The target is proline iminopeptidase from Pseudomonadota.

Target sequence: MADRDPLTFGIAQRHLDALRQVFARHATIDQVLIFGSRARGTARPGSDIDLAVVAPQMTDAEFSTLWNEIDALPILFKIDLLHWDRITNPALKDNALRDGRPLGSPAPLQTKTTEHS

Starting binder: MDLRELRELIERVEEILRFEEISEDEREVLERILRTLEHLDRALEKFLRDPGNKLKRFKVNQKFDNLFRLIEESEYKEEFMRVYDIIKREFERQ

Predicted structure:
Amino acid sequence: MADRDPLTFGIAQRHLDALRQVFARHATIDQVLIFGSRARGTARPGSDIDLAVVAPQMTDAEFSTLWNEIDALPILFKIDLLHWDRITNPALKDNALRDGRPLGSPAPLQTKTTEHS
Amino acid sequence: MDLRELRELIERVEEILRFEEISEDEREVLERILRTLEHLDRALEKFLRDPGNKLKRFKVNQKFDNLFRLIEESEYKEEFMRVYDIIKREFERQ
């Protein structure tokens, strides 16, 4: 029997807070979405955390800085960042939006209003 | 693609960290390079099991970009960049 923490996306609150603090230092970020197994509720303990950063104004250099800041956090599991606005393929973008959920903002959940085909 | 060259680079970085006289600043850079190489190895393994997956391909490309920026900070950049170029070219043929 697999034990589940009663946590947001299987992530302890202290880790979510640490992630949010790093993201808050980057004013270019519009939104952070979690996707993959943790967003679907199928994650096992130790599963990767897949995050999509929606930041149209973020340069590649700033993204690399963000990546290094996240990688430096004392969090035992692997965090995988995706710069949403560097994805040029529309079908790939739609796929990430379909499964994505806001990480720690009360911002609206992913909507179905436009690109569900 | 064969991950041997990537894993040999990982071993080379580990060897430098263990046996060579390096500054503390260079040690920090090398430790970040090592972690990024390990992320890249894992991302490449996942991609190679599912090579049509454009999201996995994009994730591998982002790890190459992060690695490139770190290599530029290292005193070993000429040695590492030669191996980086070999690995990246092989990935691009996939």
């Amino acid at each position: 029997m697999a034990d589940r923490d009663p946590l947001t996306f299987g992530i302890a609150q202290r880790h979510l807070d640490a992630l949010r603090q790093v993201f808050a230092r980057h004013a270019t970020i519009d939104q952070v979405l979690i996707f993959g197994s943790r967003a679907r509720g199928t994650a096992r303990p130790g599963s990767d955390i897949d995050l999509a950063v929606v930041a149209p104004q973020m340069t590649d250099a700033e993204f690399s800085t963000l990546w290094n800041e996240i990688d430096a956090l004392p969090i035992l599991f692997k965090i995988d960042l995706l710069h949403w606005d560097r994805i040029t393929n529309p079908a790939l973008k739609d796929n990430a939006l379909r499964d994505g959920r806001p990480l720690g903002s009360p911002a609206p959940l992913q909507t179905k209003t436009t690109e569900h085909s | 693609m064969d991950l041997r060259e990537l894993r040999e680079l990982i071993e080379r970085v580990e060897e430098i960290l263990r046996f060579e006289e390096i500054s503390e600043d260079e040690r920090e850079v090398l430790e970040r390079i090592l972690r990024t190489l390990e992320h890249l190895d894992r991302a490449l393994e996942k991609f190679l099991r599912d090579p049509g997956n454009k999201l996995k391909r994009f994730k591998v490309n982002q790890k190459f970009d992060n690695l490139f920026r770190l290599i530029e900070e290292s005193e070993y950049k000429e040695e590492f960049m030669r191996v980086y170029d070999i690995i990246k070219r092989e990935f691009e043929r996939q």

Nothing here was measured in a lab: every structure and every outcome is a computed prediction.

## Candidate 1

Q: The binder's Arg32, in helix 2, has no steady contact with the target. Does Arg32 to Phe strengthen or weaken the predicted complex?

A: It weakens it, so the starting binder remains the reference, the design to beat. The variant cannot be placed with confidence, and the contacts offer no explanation.

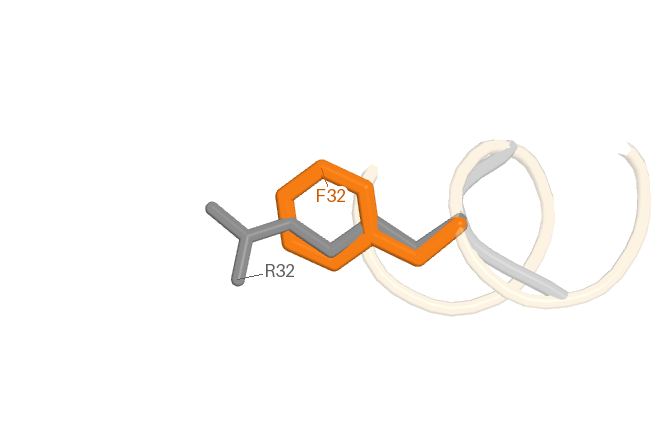
Arg32 to Phe, with the old side chain gray and the new one orange; target residues, blue elsewhere, are too distant to draw. Each close-up shows one of several predicted models, with close polar atoms joined by dashes; some don't hold up in repeat predictions, and the text doesn't count them.

## Candidate 2

Q: In binder helix 3, Gln62 rests against the target's Phe63 and Leu82 and hydrogen-bonds to its His83 backbone. Would Gln62 to Ile hurt the binder's grip?

A: Yes, predicted binding weakens. No reliable pose emerges, perhaps because isoleucine's side chain cannot make that hydrogen bond.

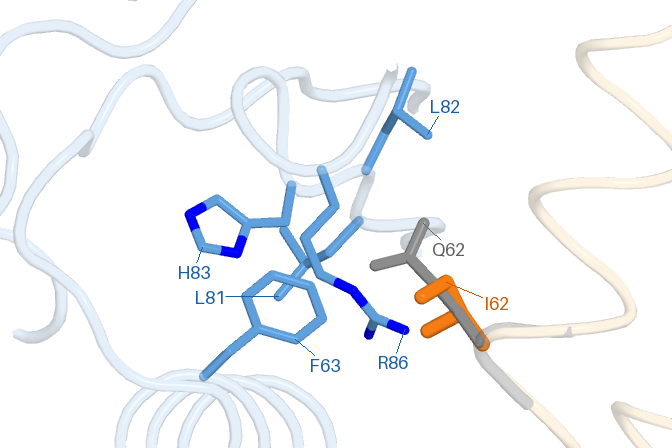
Gln62 to Ile near the target's Phe63, Leu82 and His83.

## Candidate 3

Q: Asn66, in helix 3, lies against the target's Trp67. If the binder carried Asn66 to His, would binding get stronger?

A: Yes, much stronger in the prediction, and this becomes the reference. His66 keeps the Trp67 contact, settles against the target's Ser64, and hydrogen-bonds to Ser64 and Asn68. A ring that both packs and hydrogen-bonds probably suits this mixed aromatic and polar patch.

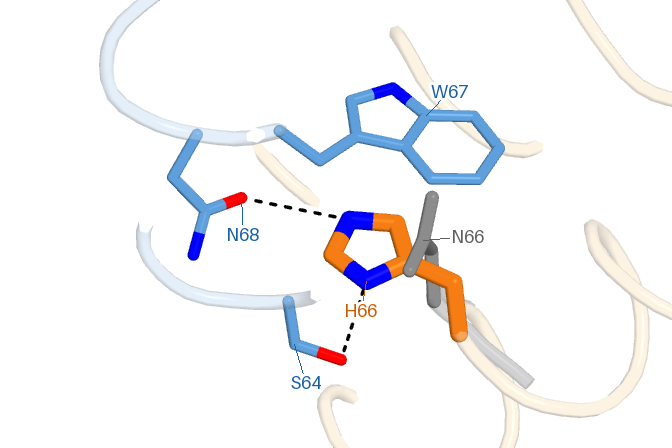
Asn66 to His near the target's Ser64, Trp67 and Asn68.

## Candidate 4

Q: In helix 2, the binder's Arg32 now touches the target's Asn68, while its Arg42 lies against the target's similarly charged Lys78. Do Arg32 to Trp and Arg42 to Glu together leave affinity intact?

A: Predicted affinity actually increases, and both substitutions enter the reference. The pose shifts, Trp32 covers the target's Ala61 and Ser64, and Glu42 forms a salt bridge with Lys78. Added packing and a repulsion turned into attraction could each help, but their shares cannot be separated.

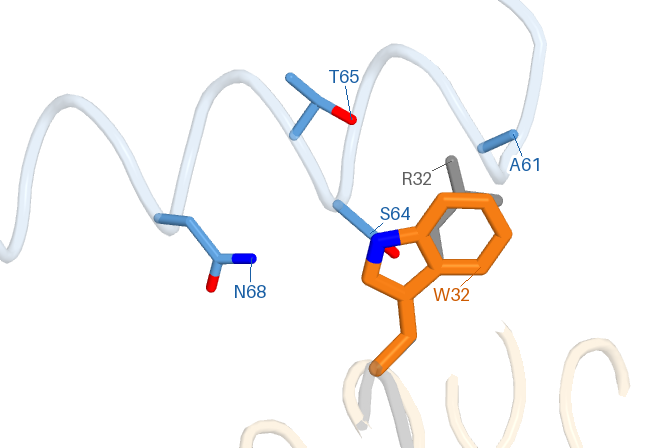
Arg32 to Trp near the target's Ala61, Ser64 and Asn68.

## Candidate 5

Q: In the new pose, the binder's His66 touches the target's Asp60 and Phe63 and hydrogen-bonds to Ser64. Does His66 to Arg strengthen or weaken the complex?

A: It sharply weakens the predicted complex, leaving no trustworthy pose. Despite the acidic neighbor, long, flexible arginine probably fits worse than a compact ring.

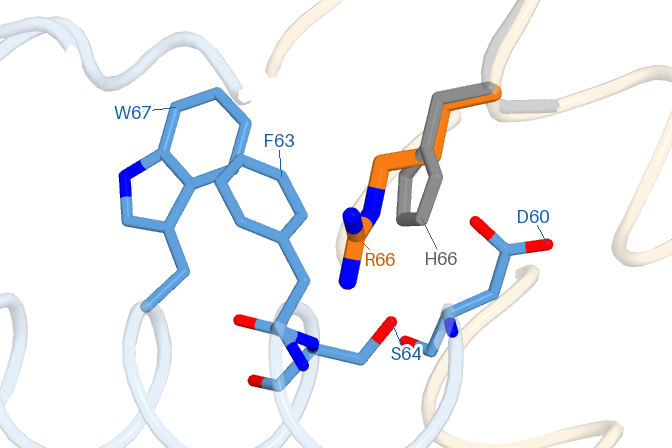
His66 to Arg near the target's Asp60, Phe63 and Ser64.

## Candidate 6

Q: The binder's Trp32 covers the target's Ala61 and Ser64. Would Trp32 to Thr hurt its grip?

A: Yes, predicted binding falls steeply, and the placement becomes uncertain. Threonine may be too small to cover that surface.

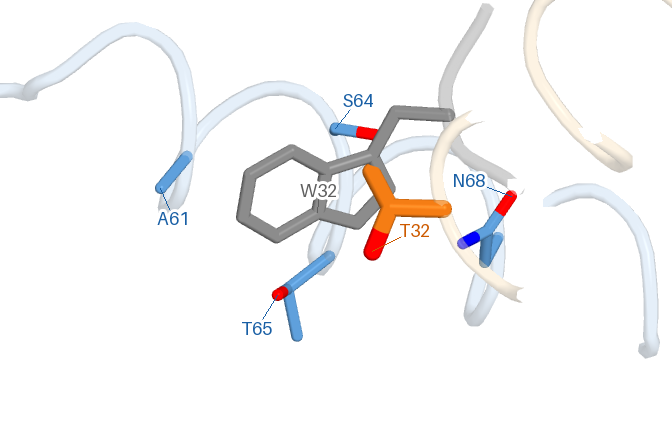
Trp32 to Thr near the target's Ala61 and Ser64.

## Candidate 7

Q: In helix 3, Lys63 leans on the target's Trp67 and pairs with Asp80, while Leu70 grazes the target's Asp60 and Ser64. With Lys63 to Arg and Leu70 to Lys, would binding get stronger?

A: No, it is predicted to be far weaker. Arg63 keeps both partners, and Lys70 brushes Ser64 and Asn68. However, the pose shifts: the binder's Trp32 leaves Ala61 and Ser64, and its Arg35 loses a salt bridge with the target's Asp71. Those losses may outweigh contacts gained elsewhere, though neither substitution can be singled out.

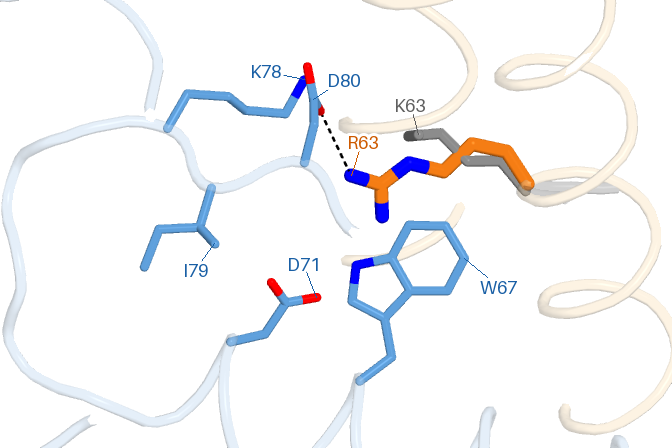
Lys63 to Arg near the target's Trp67 and Asp80.

## Candidate 8

Q: Arg69, in helix 3, forms a salt bridge with the target's Asp60 and also lies against its positive Arg86. Does Arg69 to Lys leave affinity intact?

A: No, predicted affinity drops greatly, and no dependable pose remains. The charge is unchanged, so arginine's reach or its flat, hydrogen-bonding tip probably matters.

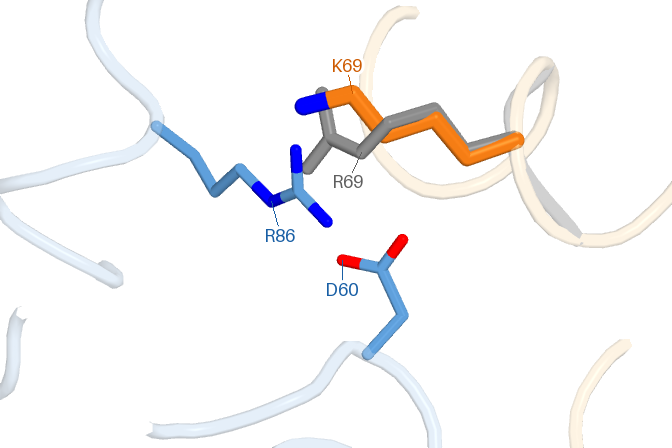
Arg69 to Lys near the target's Asp60 and Arg86.

## Candidate 9

Q: The binder's Arg69 has an opposite charge beside it in the target's Asp60, and a like charge in Arg86. Does Arg69 to Ile strengthen or weaken the complex?

A: It greatly weakens the modelled complex. Ile69 touches Asp60 and Ser64 without a salt bridge, and a shifted pose carries the binder's Trp32 away from Ala61 and Ser64. Arginine's pairing with Asp60 seems worth any nearby repulsion.

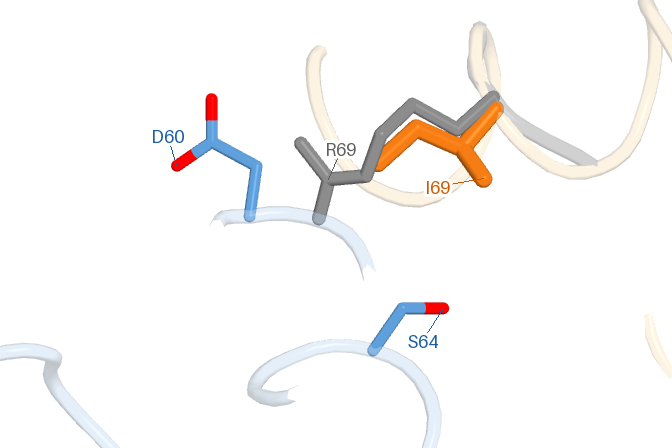
Arg69 to Ile near the target's Asp60 and Ser64.

## Candidate 10

Q: In the reference, Trp32 still sits on the target's Ala61 and Ser64. Would Trp32 to Phe hurt the binder's grip?

A: No, predicted binding improves, making this the reference. Phe32 touches the same residues, so the contacts do not explain the gain; the smaller ring may fit more neatly. Phenylalanine here scored below the starting binder in candidate 1, so its value apparently depends on the other substitutions and the pose they produce.

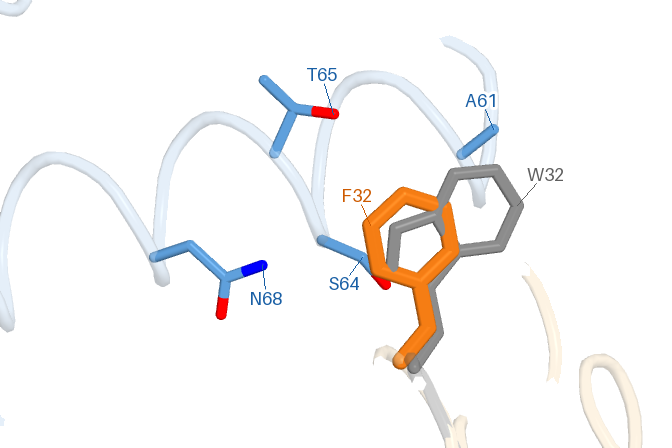
Trp32 to Phe near the target's Ala61 and Ser64.

## Candidate 11

Q: The binder's Leu70 only skims the target's Ser64. If it carried Leu70 to Ser, would binding get stronger?

A: No, predicted binding is far weaker, with no convincing pose. So light a contact hardly explains this. Leucine may instead support the binder's own helices, which would also fit the result with Lys70.

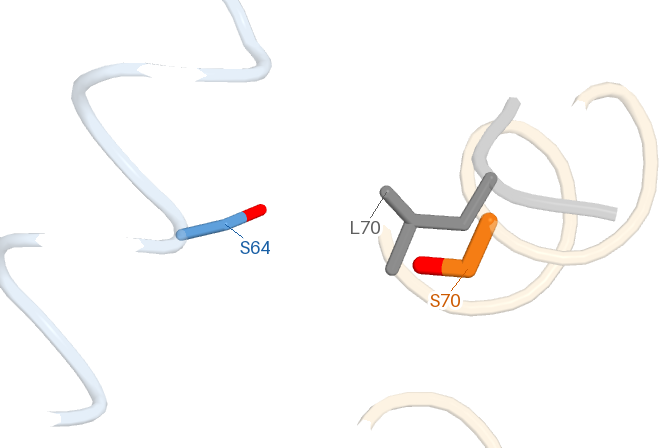
Leu70 to Ser near the target's Ser64.

## Candidate 12

Q: Leu55, in helix 3, nestles against Phe35 in a target loop. Does Leu55 to Pro leave affinity intact?

A: No, computed affinity drops sharply. Pro55 has no lasting target contact. Losing the hydrophobic pairing probably hurts, and proline may also distort the helix.

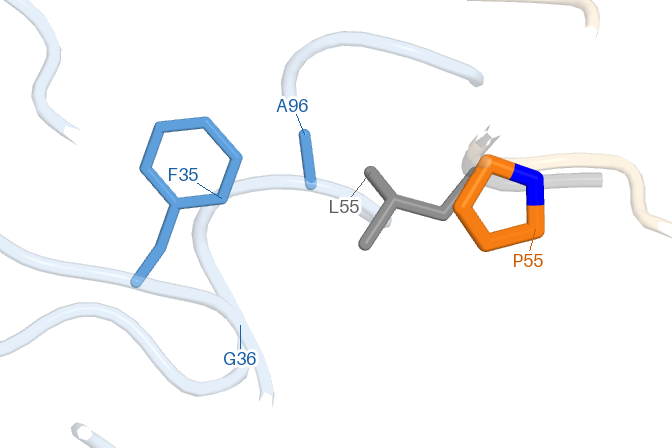
Leu55 to Pro near the target's Phe35, Gly36 and Ala96.

## Candidate 13

Q: The binder's Phe32 lies over the target's Ala61 and Ser64. Does Phe32 to Met strengthen or weaken the complex?

A: It greatly weakens it in the prediction. Met32 reaches both residues, so the contacts alone give no reason. In this pose, a rigid, flat ring may serve better than a flexible chain.

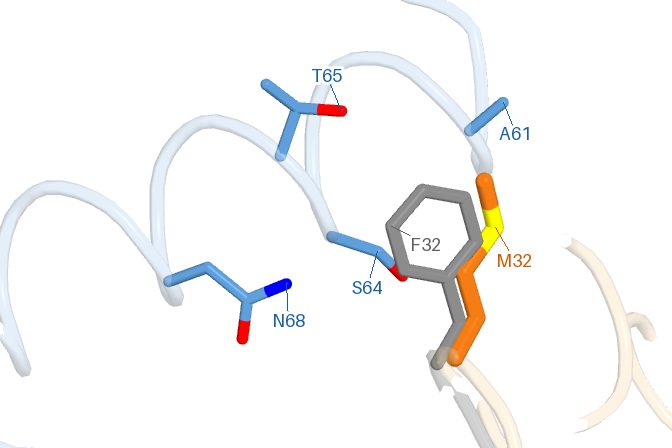
Phe32 to Met near the target's Ala61 and Ser64.

## Candidate 14

Q: Arg35, in helix 2, presses against the target's Asp71 and forms a salt bridge with it. Would Arg35 to Tyr hurt the binder's grip?

A: Yes, expected binding is much weaker. Tyr35 touches the target's Asn68 instead, which apparently cannot replace the charge pair.

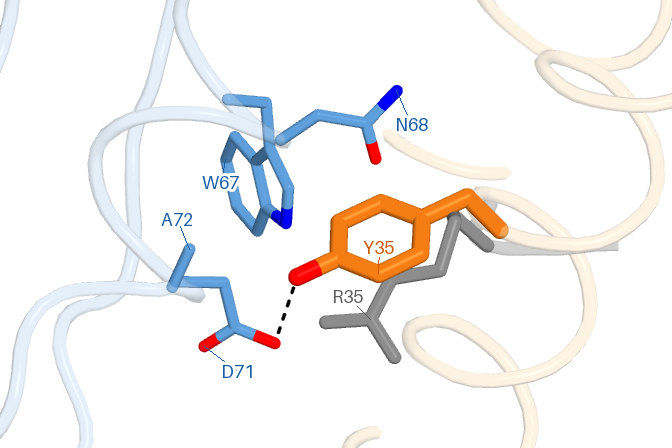
Arg35 to Tyr near the target's Asn68 and Asp71.

## Candidate 15

Q: His39, in helix 2, rests on the target's Trp67 and hydrogen-bonds to Asp71. If the binder carried His39 to Tyr, would binding get stronger?

A: No, it is predicted to weaken greatly. Tyr39 keeps the Trp67 contact but loses the hydrogen bond, probably because its longer side chain puts the donor in the wrong place.

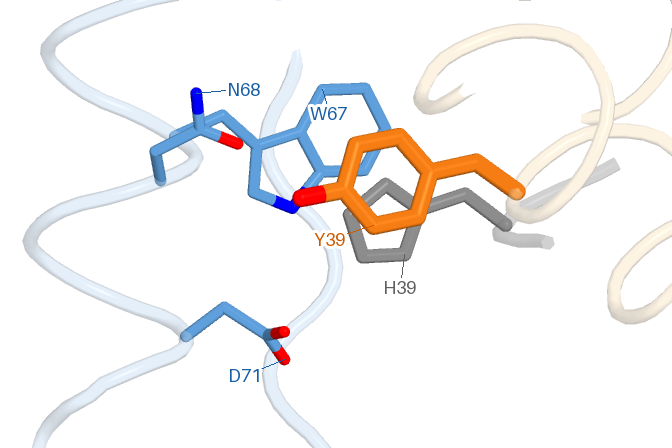
His39 to Tyr near the target's Trp67 and Asp71.

## Candidate 16

Q: In helix 3, Phe58 contacts the target's Leu82, Ile87, Leu92 and Ala96, while Gln62 touches Leu82 and Ile87. Do Phe58 to Val and Gln62 to Ile leave affinity intact?

A: No, predicted affinity falls steeply. Ile62 keeps its neighbors, but Val58 reaches only Leu92. An underfilled hydrophobic patch is a plausible cause, although Ile62 alone also fared worse in the starting binder.

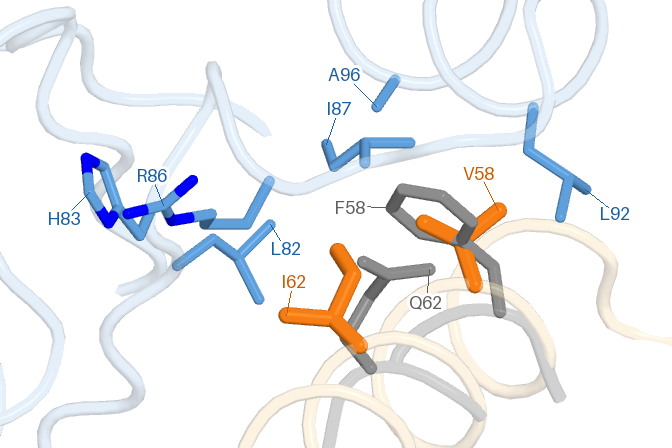
Phe58 to Val and Gln62 to Ile near the target's Leu82, Ile87, Leu92 and Ala96.

## Candidate 17

Q: The binder's Phe32 covers the target's Ala61 and Ser64, and its Lys63 touches Trp67 and pairs with Asp80. Do Phe32 to Asn and Lys63 to Glu strengthen or weaken the complex?

A: They greatly weaken the predicted complex, and no pose is credible. Asparagine removes the ring and glutamate would face a like charge at Asp80, so either or both may be responsible.

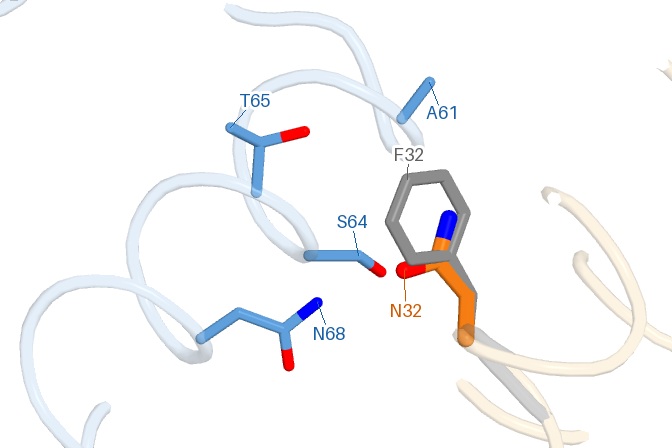
Phe32 to Asn near the target's Ala61 and Ser64.

## What the target wants

The best design is candidate 10, which differs from the start by Arg32 to Phe, Arg42 to Glu and Asn66 to His. Its interface is confidently modelled, and its predicted binding is far stronger than the starting binder's.

Final binder: MDLRELRELIERVEEILRFEEISEDEREVLEFILRTLEHLDEALEKFLRDPGNKLKRFKVNQKFDHLFRLIEESEYKEEFMRVYDIIKREFERQ

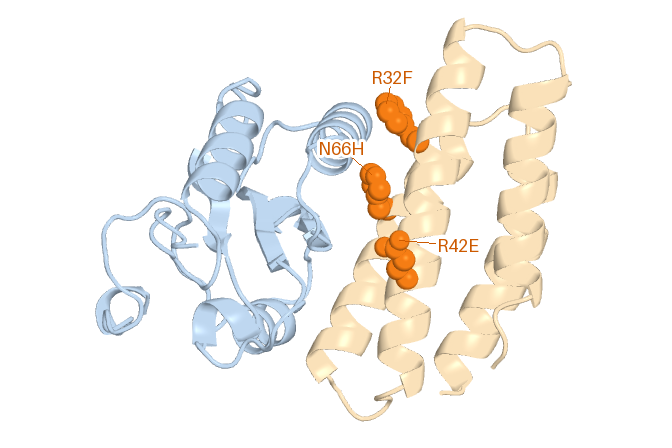
The final complex, with the target pale blue, the binder pale orange and the substituted side chains as orange spheres.

The predictions favor rings along the target helix running through Ala61, Ser64 and Trp67. Histidine at binder position 66 brings the largest gain, His39 combines packing with a hydrogen bond to Asp71, and position 32 prefers phenylalanine once His66 and Glu42 are present. On the hydrophobic side, the binder's Leu55 meets the target's Phe35, and its bulky Phe58, helped by Gln62, covers the patch around Leu82 and Ile87.

They also favor matched charges: the binder's Arg35 with the target's Asp71, Glu42 with Lys78, Lys63 with Asp80, and specifically arginine at 69 with Asp60. The binder's Lys46 pairs with Asp48, and its Lys59 with Asp50 and Asp80, though neither lysine was varied.

The predictions argue against small or flexible replacements for the rings, proline at binder position 55, and trading a salt bridge or hydrogen bond for packing alone. They also favor keeping the binder's Leu70, even though it scarcely meets the target.